# A nanobody against a DUF2007 domain-containing protein

Our target was a DUF2007 domain-containing protein from Bacteroidota: MQNKIVKLKSYDRVDEAKLDQQVLTEHDISSSIYDSTSAQVLPMLQDVGESVVVMVFEKDYEKALKVLSDYHQYDGGVS

Our starting binder was this nanobody: QVQLQESGGGLVQAGGSLRLSCAASGYTSGIYLMGWYRQAPGKEREFVAAIILGVLTFYADSVKGRFTISRDNAKNTVYLQMNSLKPEDTAVYYCAASLDEDPDTFYWGQGTQVTVSS

Co-folded model of the target and the binder:
Amino acid sequence: MQNKIVKLKSYDRVDEAKLDQQVLTEHDISSSIYDSTSAQVLPMLQDVGESVVVMVFEKDYEKALKVLSDYHQYDGGVS
Amino acid sequence: QVQLQESGGGLVQAGGSLRLSCAASGYTSGIYLMGWYRQAPGKEREFVAAIILGVLTFYADSVKGRFTISRDNAKNTVYLQMNSLKPEDTAVYYCAASLDEDPDTFYWGQGTQVTVSS
């Protein structure tokens, strides 16, 4: 389904989600941030205990996972 | 029948701004997606921006940071605020919508021309 959206990753803070969203954008992956701490609540988009989630189109899910995994691995590997 | 009526297109100089509007009517179930696509002469229609489930915004990379999509739920109207326009943004802009019951089937407006001169 071309227009189906899925949860990519959950976060404690919106700032963390925005940083990952910037990485996704640099790789041409569109994403949206849903923050249940705002006035608008959509329980179908979050599990219990999730404060902030990044959503992507399902067609981009596997690429998005790889992009973030590679980004965070490289951040941790230098000395 | 779902009907979409666009407005707000026109001619603007590079660096300028326009605000597009799209009003939806005639639907019988909830709207899954409302958004904007555009088509320049000789090119395929391309995604610009969308609101999904009334709250989740998505943007094409080429417009992120310059365009903002928003919605007025009371009127079932979406807006596209287009800032920092470039000649490359010249196209017919189409409003698109899909329904919860069939999210992959689009209904389209007639289109509104946006022309950005250098």

At the site, the binder's CDR2 lay along the target strand around S32 and reached a hydrophobic patch formed by target I5, M55 and F57. CDR1 and CDR3 met the target's N-terminus, M1 to N3. Numbering runs sequentially along each chain, without an antibody scheme.

Every structure and binding outcome here came from prediction, and none from measurement. Each variant was compared with the template, the best design up to that point.

## The target's N-terminus and the adjoining patch

We begin with I52F, in CDR2, where the isoleucine rested against target I5 and F57. Computed binding was essentially unchanged, and the template stayed. The ring kept both contacts and added target N3, while binder L53 reached target L42. However, binder Y32 and P103 lost their hydrogen bonds to target N3, so gains and losses may have cancelled.

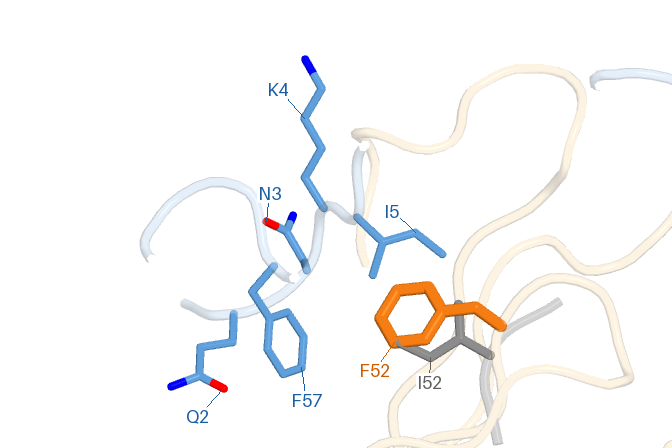
I52F, with the old side chain in gray, the new one in orange and target residues, including N3, I5 and F57, in blue. Only one of the repeated predictions is pictured each time, with dashes for its possible hydrogen bonds; the text counts only contacts that most of the models share.

D104I, in CDR3, replaced an aspartate that touched target M1 and hydrogen-bonded to the backbone of target Q2 and N3. Computed binding went down sharply, and the binder could not be placed reliably. An isoleucine side chain cannot accept hydrogen bonds, which probably made it a poor partner for this polar stretch.

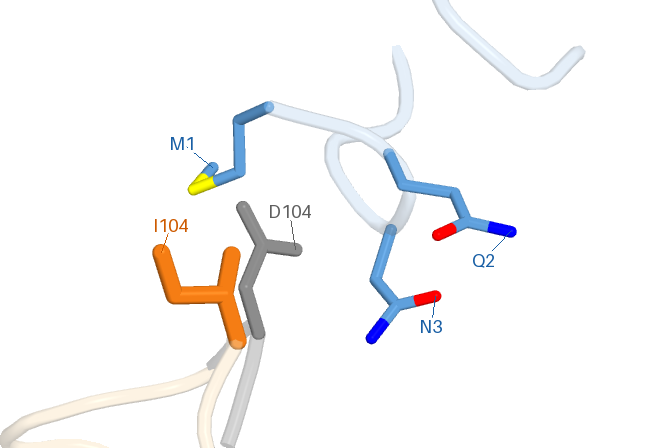
D104I, laid onto the template's pose beside target M1, Q2 and N3.

Y32D changed a CDR1 tyrosine that lay against target N3 and hydrogen-bonded to its backbone. The calculation strongly disfavored it and gave no trustworthy arrangement. Aspartate is short and charged, and likely could supply neither the reach nor the packing surface of the ring.

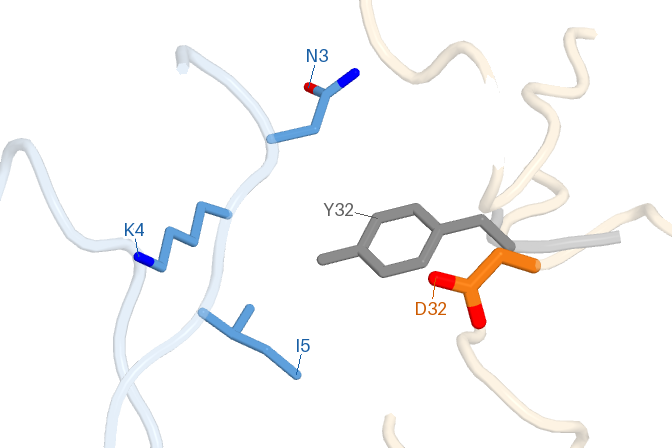
Y32D, overlaid on the template's pose near target N3, K4 and I5.

The next variant paired L53S with F106Y. The leucine had touched target M44 and L45, and the phenylalanine target N3. The modelled interaction got much weaker, leaving the binding geometry uncertain. Losing a hydrophobic contact to serine was a plausible cause, though the added tyrosine hydroxyl could also have contributed.

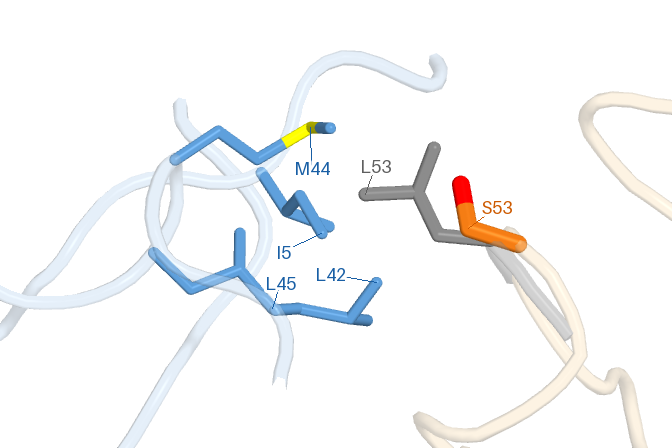
L53S, placed on the template's pose with target I5, L42, M44 and L45.

## CDR2 and the neighboring loops

L56I altered a leucine that sat against target S32, Y34 and L45. Computed binding went down, and no dependable pose emerged. Since these side chains are isomers, the likely issue was shape: isoleucine branches right beside the backbone, and leucine one carbon farther out.

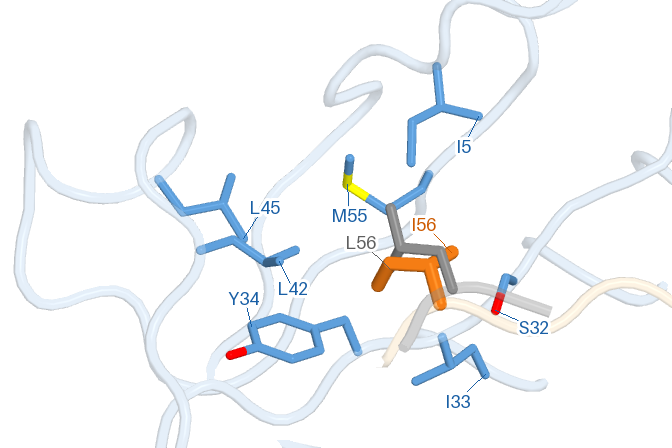
L56I among target residues including S32, Y34, L42 and L45.

Y32K and F106W together replaced two rings touching target N3, the tyrosine also bonding to its backbone. The pair was heavily disfavored by the calculation, with no reliable contacts to inspect. Flexible lysine may have substituted poorly for a ring, or tryptophan may have been too bulky.

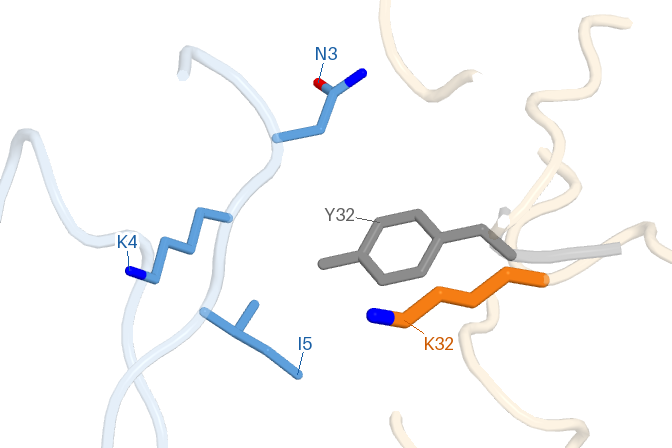
Y32K, superimposed on the template's pose beside target N3, K4 and I5.

L53G came with T57V. The leucine had contacted target M44 and L45, while the threonine's backbone hydrogen-bonded to target S32. The modelled interaction got weaker, and the binder's placement was unclear. Valine could in principle keep a backbone bond, so suspicion fell on the missing leucine side chain, but neither replacement was tested alone.

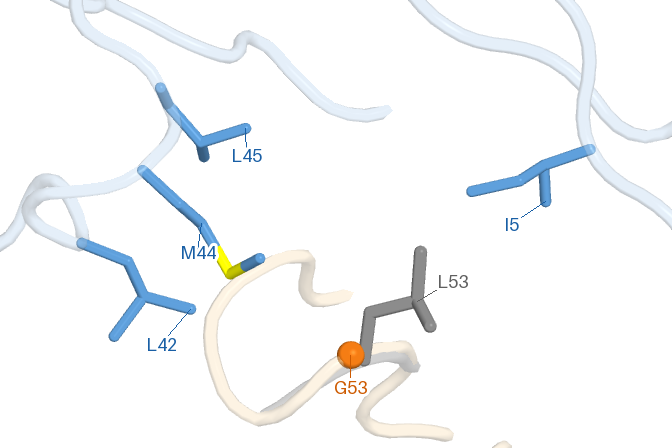
L53G with target I5, L42, M44 and L45.

F106L exchanged the CDR3 phenylalanine resting on target N3 for leucine. Computed binding went up, and this variant became the template. The leucine only grazed target N3, so the contacts did not explain the gain. Perhaps a smaller side chain let the loop settle more comfortably.

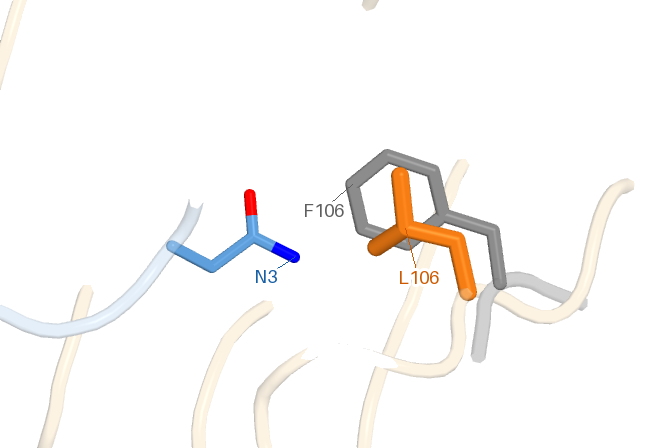
F106L next to target N3.

G30S and L33F both fell in CDR1, where the glycine had no consistent target contact and the leucine touched target N3. The calculation disfavored this variant. Serine likewise found no steady partner, phenylalanine still touched target N3, and binder V55 shifted from target Y34 to Q40. Extra bulk or lost glycine flexibility may have disturbed the loops.

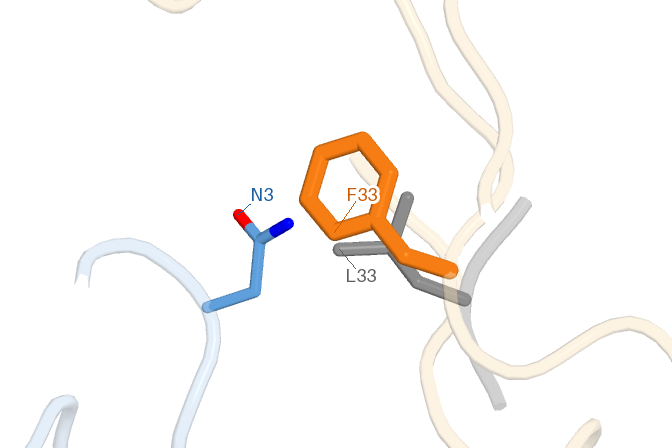
L33F beside target N3.

D104L and L106T changed CDR3. In this template the aspartate touched target M1 and bonded to the backbone of target N3, which the leucine just brushed. Computed binding fell steeply, and the prediction settled on no clear pose. As with D104I, a hydrophobic residue had displaced the carboxylate, suggesting a need for polar contacts there, although the threonine might have shared the blame.

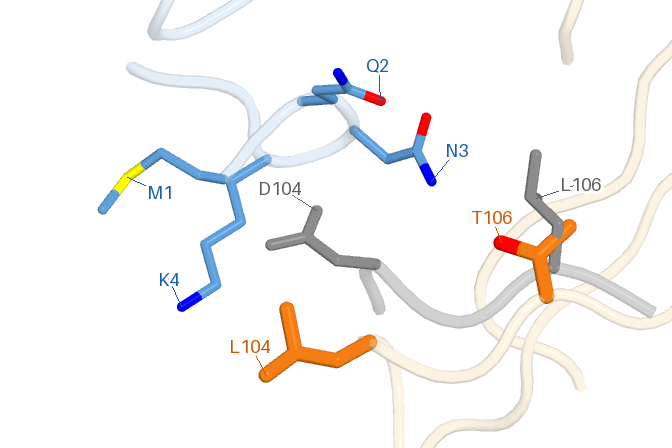
D104L and L106T, laid onto the template's pose with target M1 through K4.

## The surface around target Y34 and L42

L53W and V55I came together in CDR2. At this point the leucine touched target L45, and the valine target Y34 and L42. The modelled interaction got stronger, and both replacements joined F106L in the template. Tryptophan spread across target I5, L42, M44 and L45, isoleucine met target Q40 and L42, and binder L56 also gained target L42. Fuller coverage of this largely hydrophobic surface probably helped, with the credit belonging to the pair.

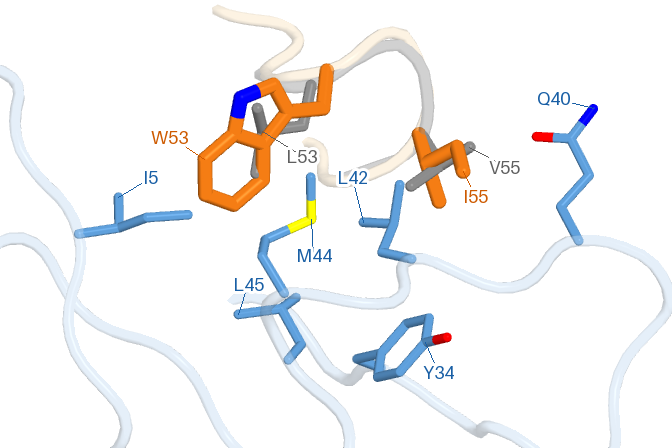
L53W and V55I with target I5, Y34, Q40, L42, M44 and L45.

I55M and L56V replaced the isoleucine on target Q40 and L42 and the leucine on target Y34 and L42. Computed binding went far down. Methionine kept the same partners, but valine traded target Y34 for I5. Binder I52 lost target F57, binder W53 exchanged target L45 for P43, and binder L106 reached target M1. The pair seemed to have shifted the loop into a poorer fit.

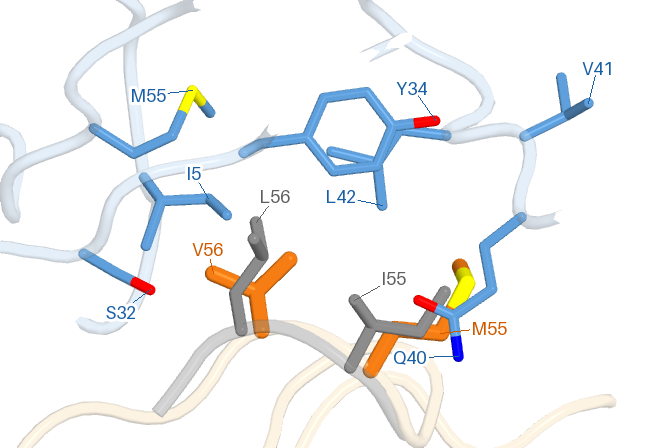
L56V and I55M among target residues including I5, Y34, Q40 and L42.

L56F changed only that leucine lying on target Y34 and L42. It was strongly disfavored by the calculation. Notice that the ring kept both partners and added target I5, M44 and M55. Meanwhile, binder F47 and I52 lost target F57, and binder W53 lost target L45. The larger residue may have gained its contacts by pushing its neighbors away from theirs.

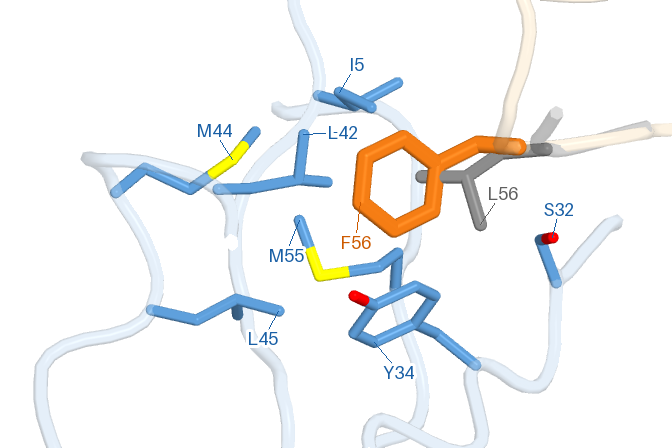
L56F with target residues including I5, Y34, L42, M44 and M55.

## Around target F57 and the strand edge

I52F was combined with P103T. The isoleucine touched target I5 and F57, and the proline's backbone hydrogen-bonded to target N3. The calculation favored the pair, and both entered the template. Phenylalanine added target N3 and K4 to the existing contacts, while threonine only skimmed those two residues. Binder Y32 moved from target N3 to K4, binder D104 lost its bond to target N3, and framework residues Y37 and F47 of the binder engaged target Q2. I52F alone had been neutral on the starting design, so the gain probably depended on P103T or on the replacements adopted in between.

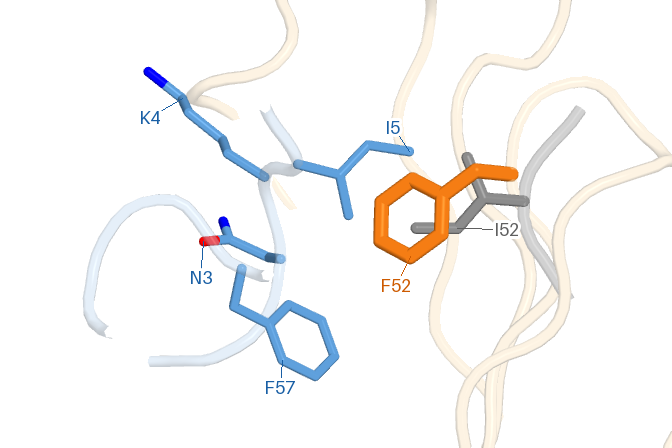
I52F with target N3, K4, I5 and F57.

F58H replaced a phenylalanine nestled among target I5, S30 to S32, and M55 to F57. The modelled interaction became far weaker, and no credible placement remained. Histidine is smaller and more polar, and likely could not make up for the water it would shed on entering this patch.

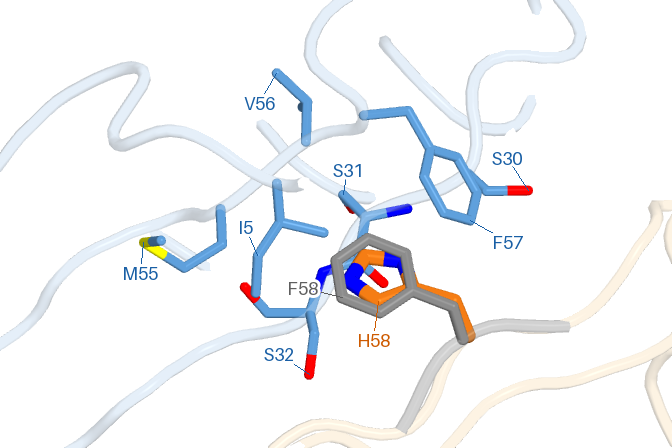
F58H, overlaid on the template's pose with target I5, S30 to S32, and M55 to F57.

L56Y came with Y59Q. The leucine now touched target Y34, L42 and M55, and the backbone of binder Y59 bonded to target S30. Computed binding dropped greatly, without a reliable model of the complex. A ring at binder position 56 may again have been too large, though a cost from the glutamine could not be excluded.

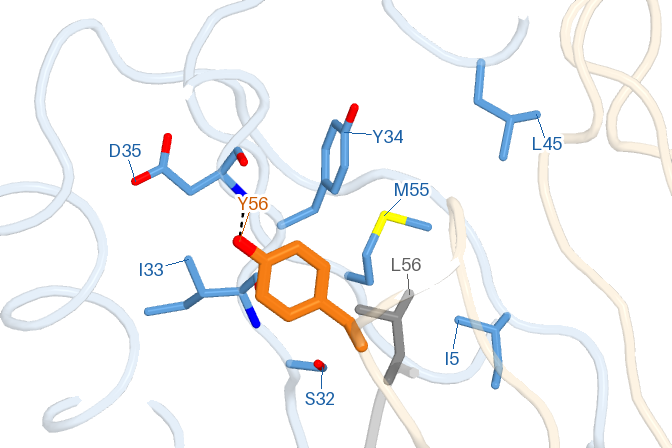
L56Y among target residues including S32, Y34, L45 and M55.

## The whole interface

The best design carried I52F, L53W, V55I, P103T and F106L, and its computed binding was far above that of the start. Its sequence was: QVQLQESGGGLVQAGGSLRLSCAASGYTSGIYLMGWYRQAPGKEREFVAAIFWGILTFYADSVKGRFTISRDNAKNTVYLQMNSLKPEDTAVYYCAASLDEDTDTLYWGQGTQVTVSS

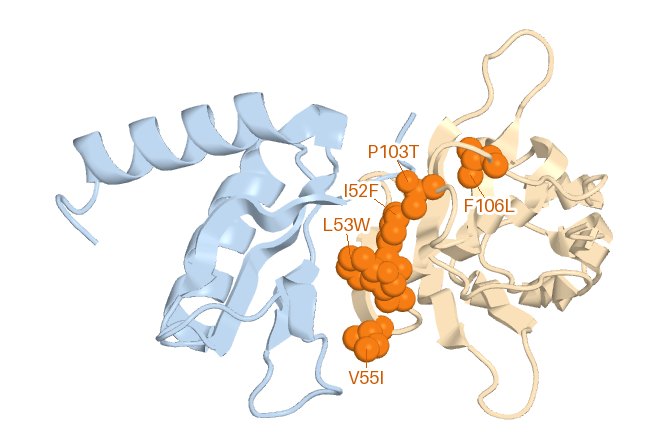
The final complex, with the target in pale blue, the binder in pale orange and side chains that differ from the start as orange spheres.

So what did this target want from a binder? In the confidently predicted final complex, CDR2 carried much of the interface. The backbones of binder T57 and Y59 hydrogen-bonded to target S32 and S30, and binder F58 covered the patch around target I5 and F57. The predictions favored keeping that phenylalanine, along with leucine at binder position 56. They also favored larger hydrophobic residues at binder positions 53 and 55, with tryptophan and isoleucine introduced together against target L42.

At the target's N-terminus, the predictions favored retaining binder Y32 and D104, even though their partners changed. The tyrosine finally lay on target K4 and bonded to the backbone of target I5, while the aspartate formed a salt bridge with target K4. Leucine was preferred to phenylalanine at binder position 106, and binder F52 and T103 were favored as a pair.

On the binder, the calculation argued against histidine at 58, rings or branching beside the backbone at 56, hydrophobic residues at 104 and charged residues at 32. Very small residues at 53 also looked worth avoiding, although that evidence came only from paired replacements.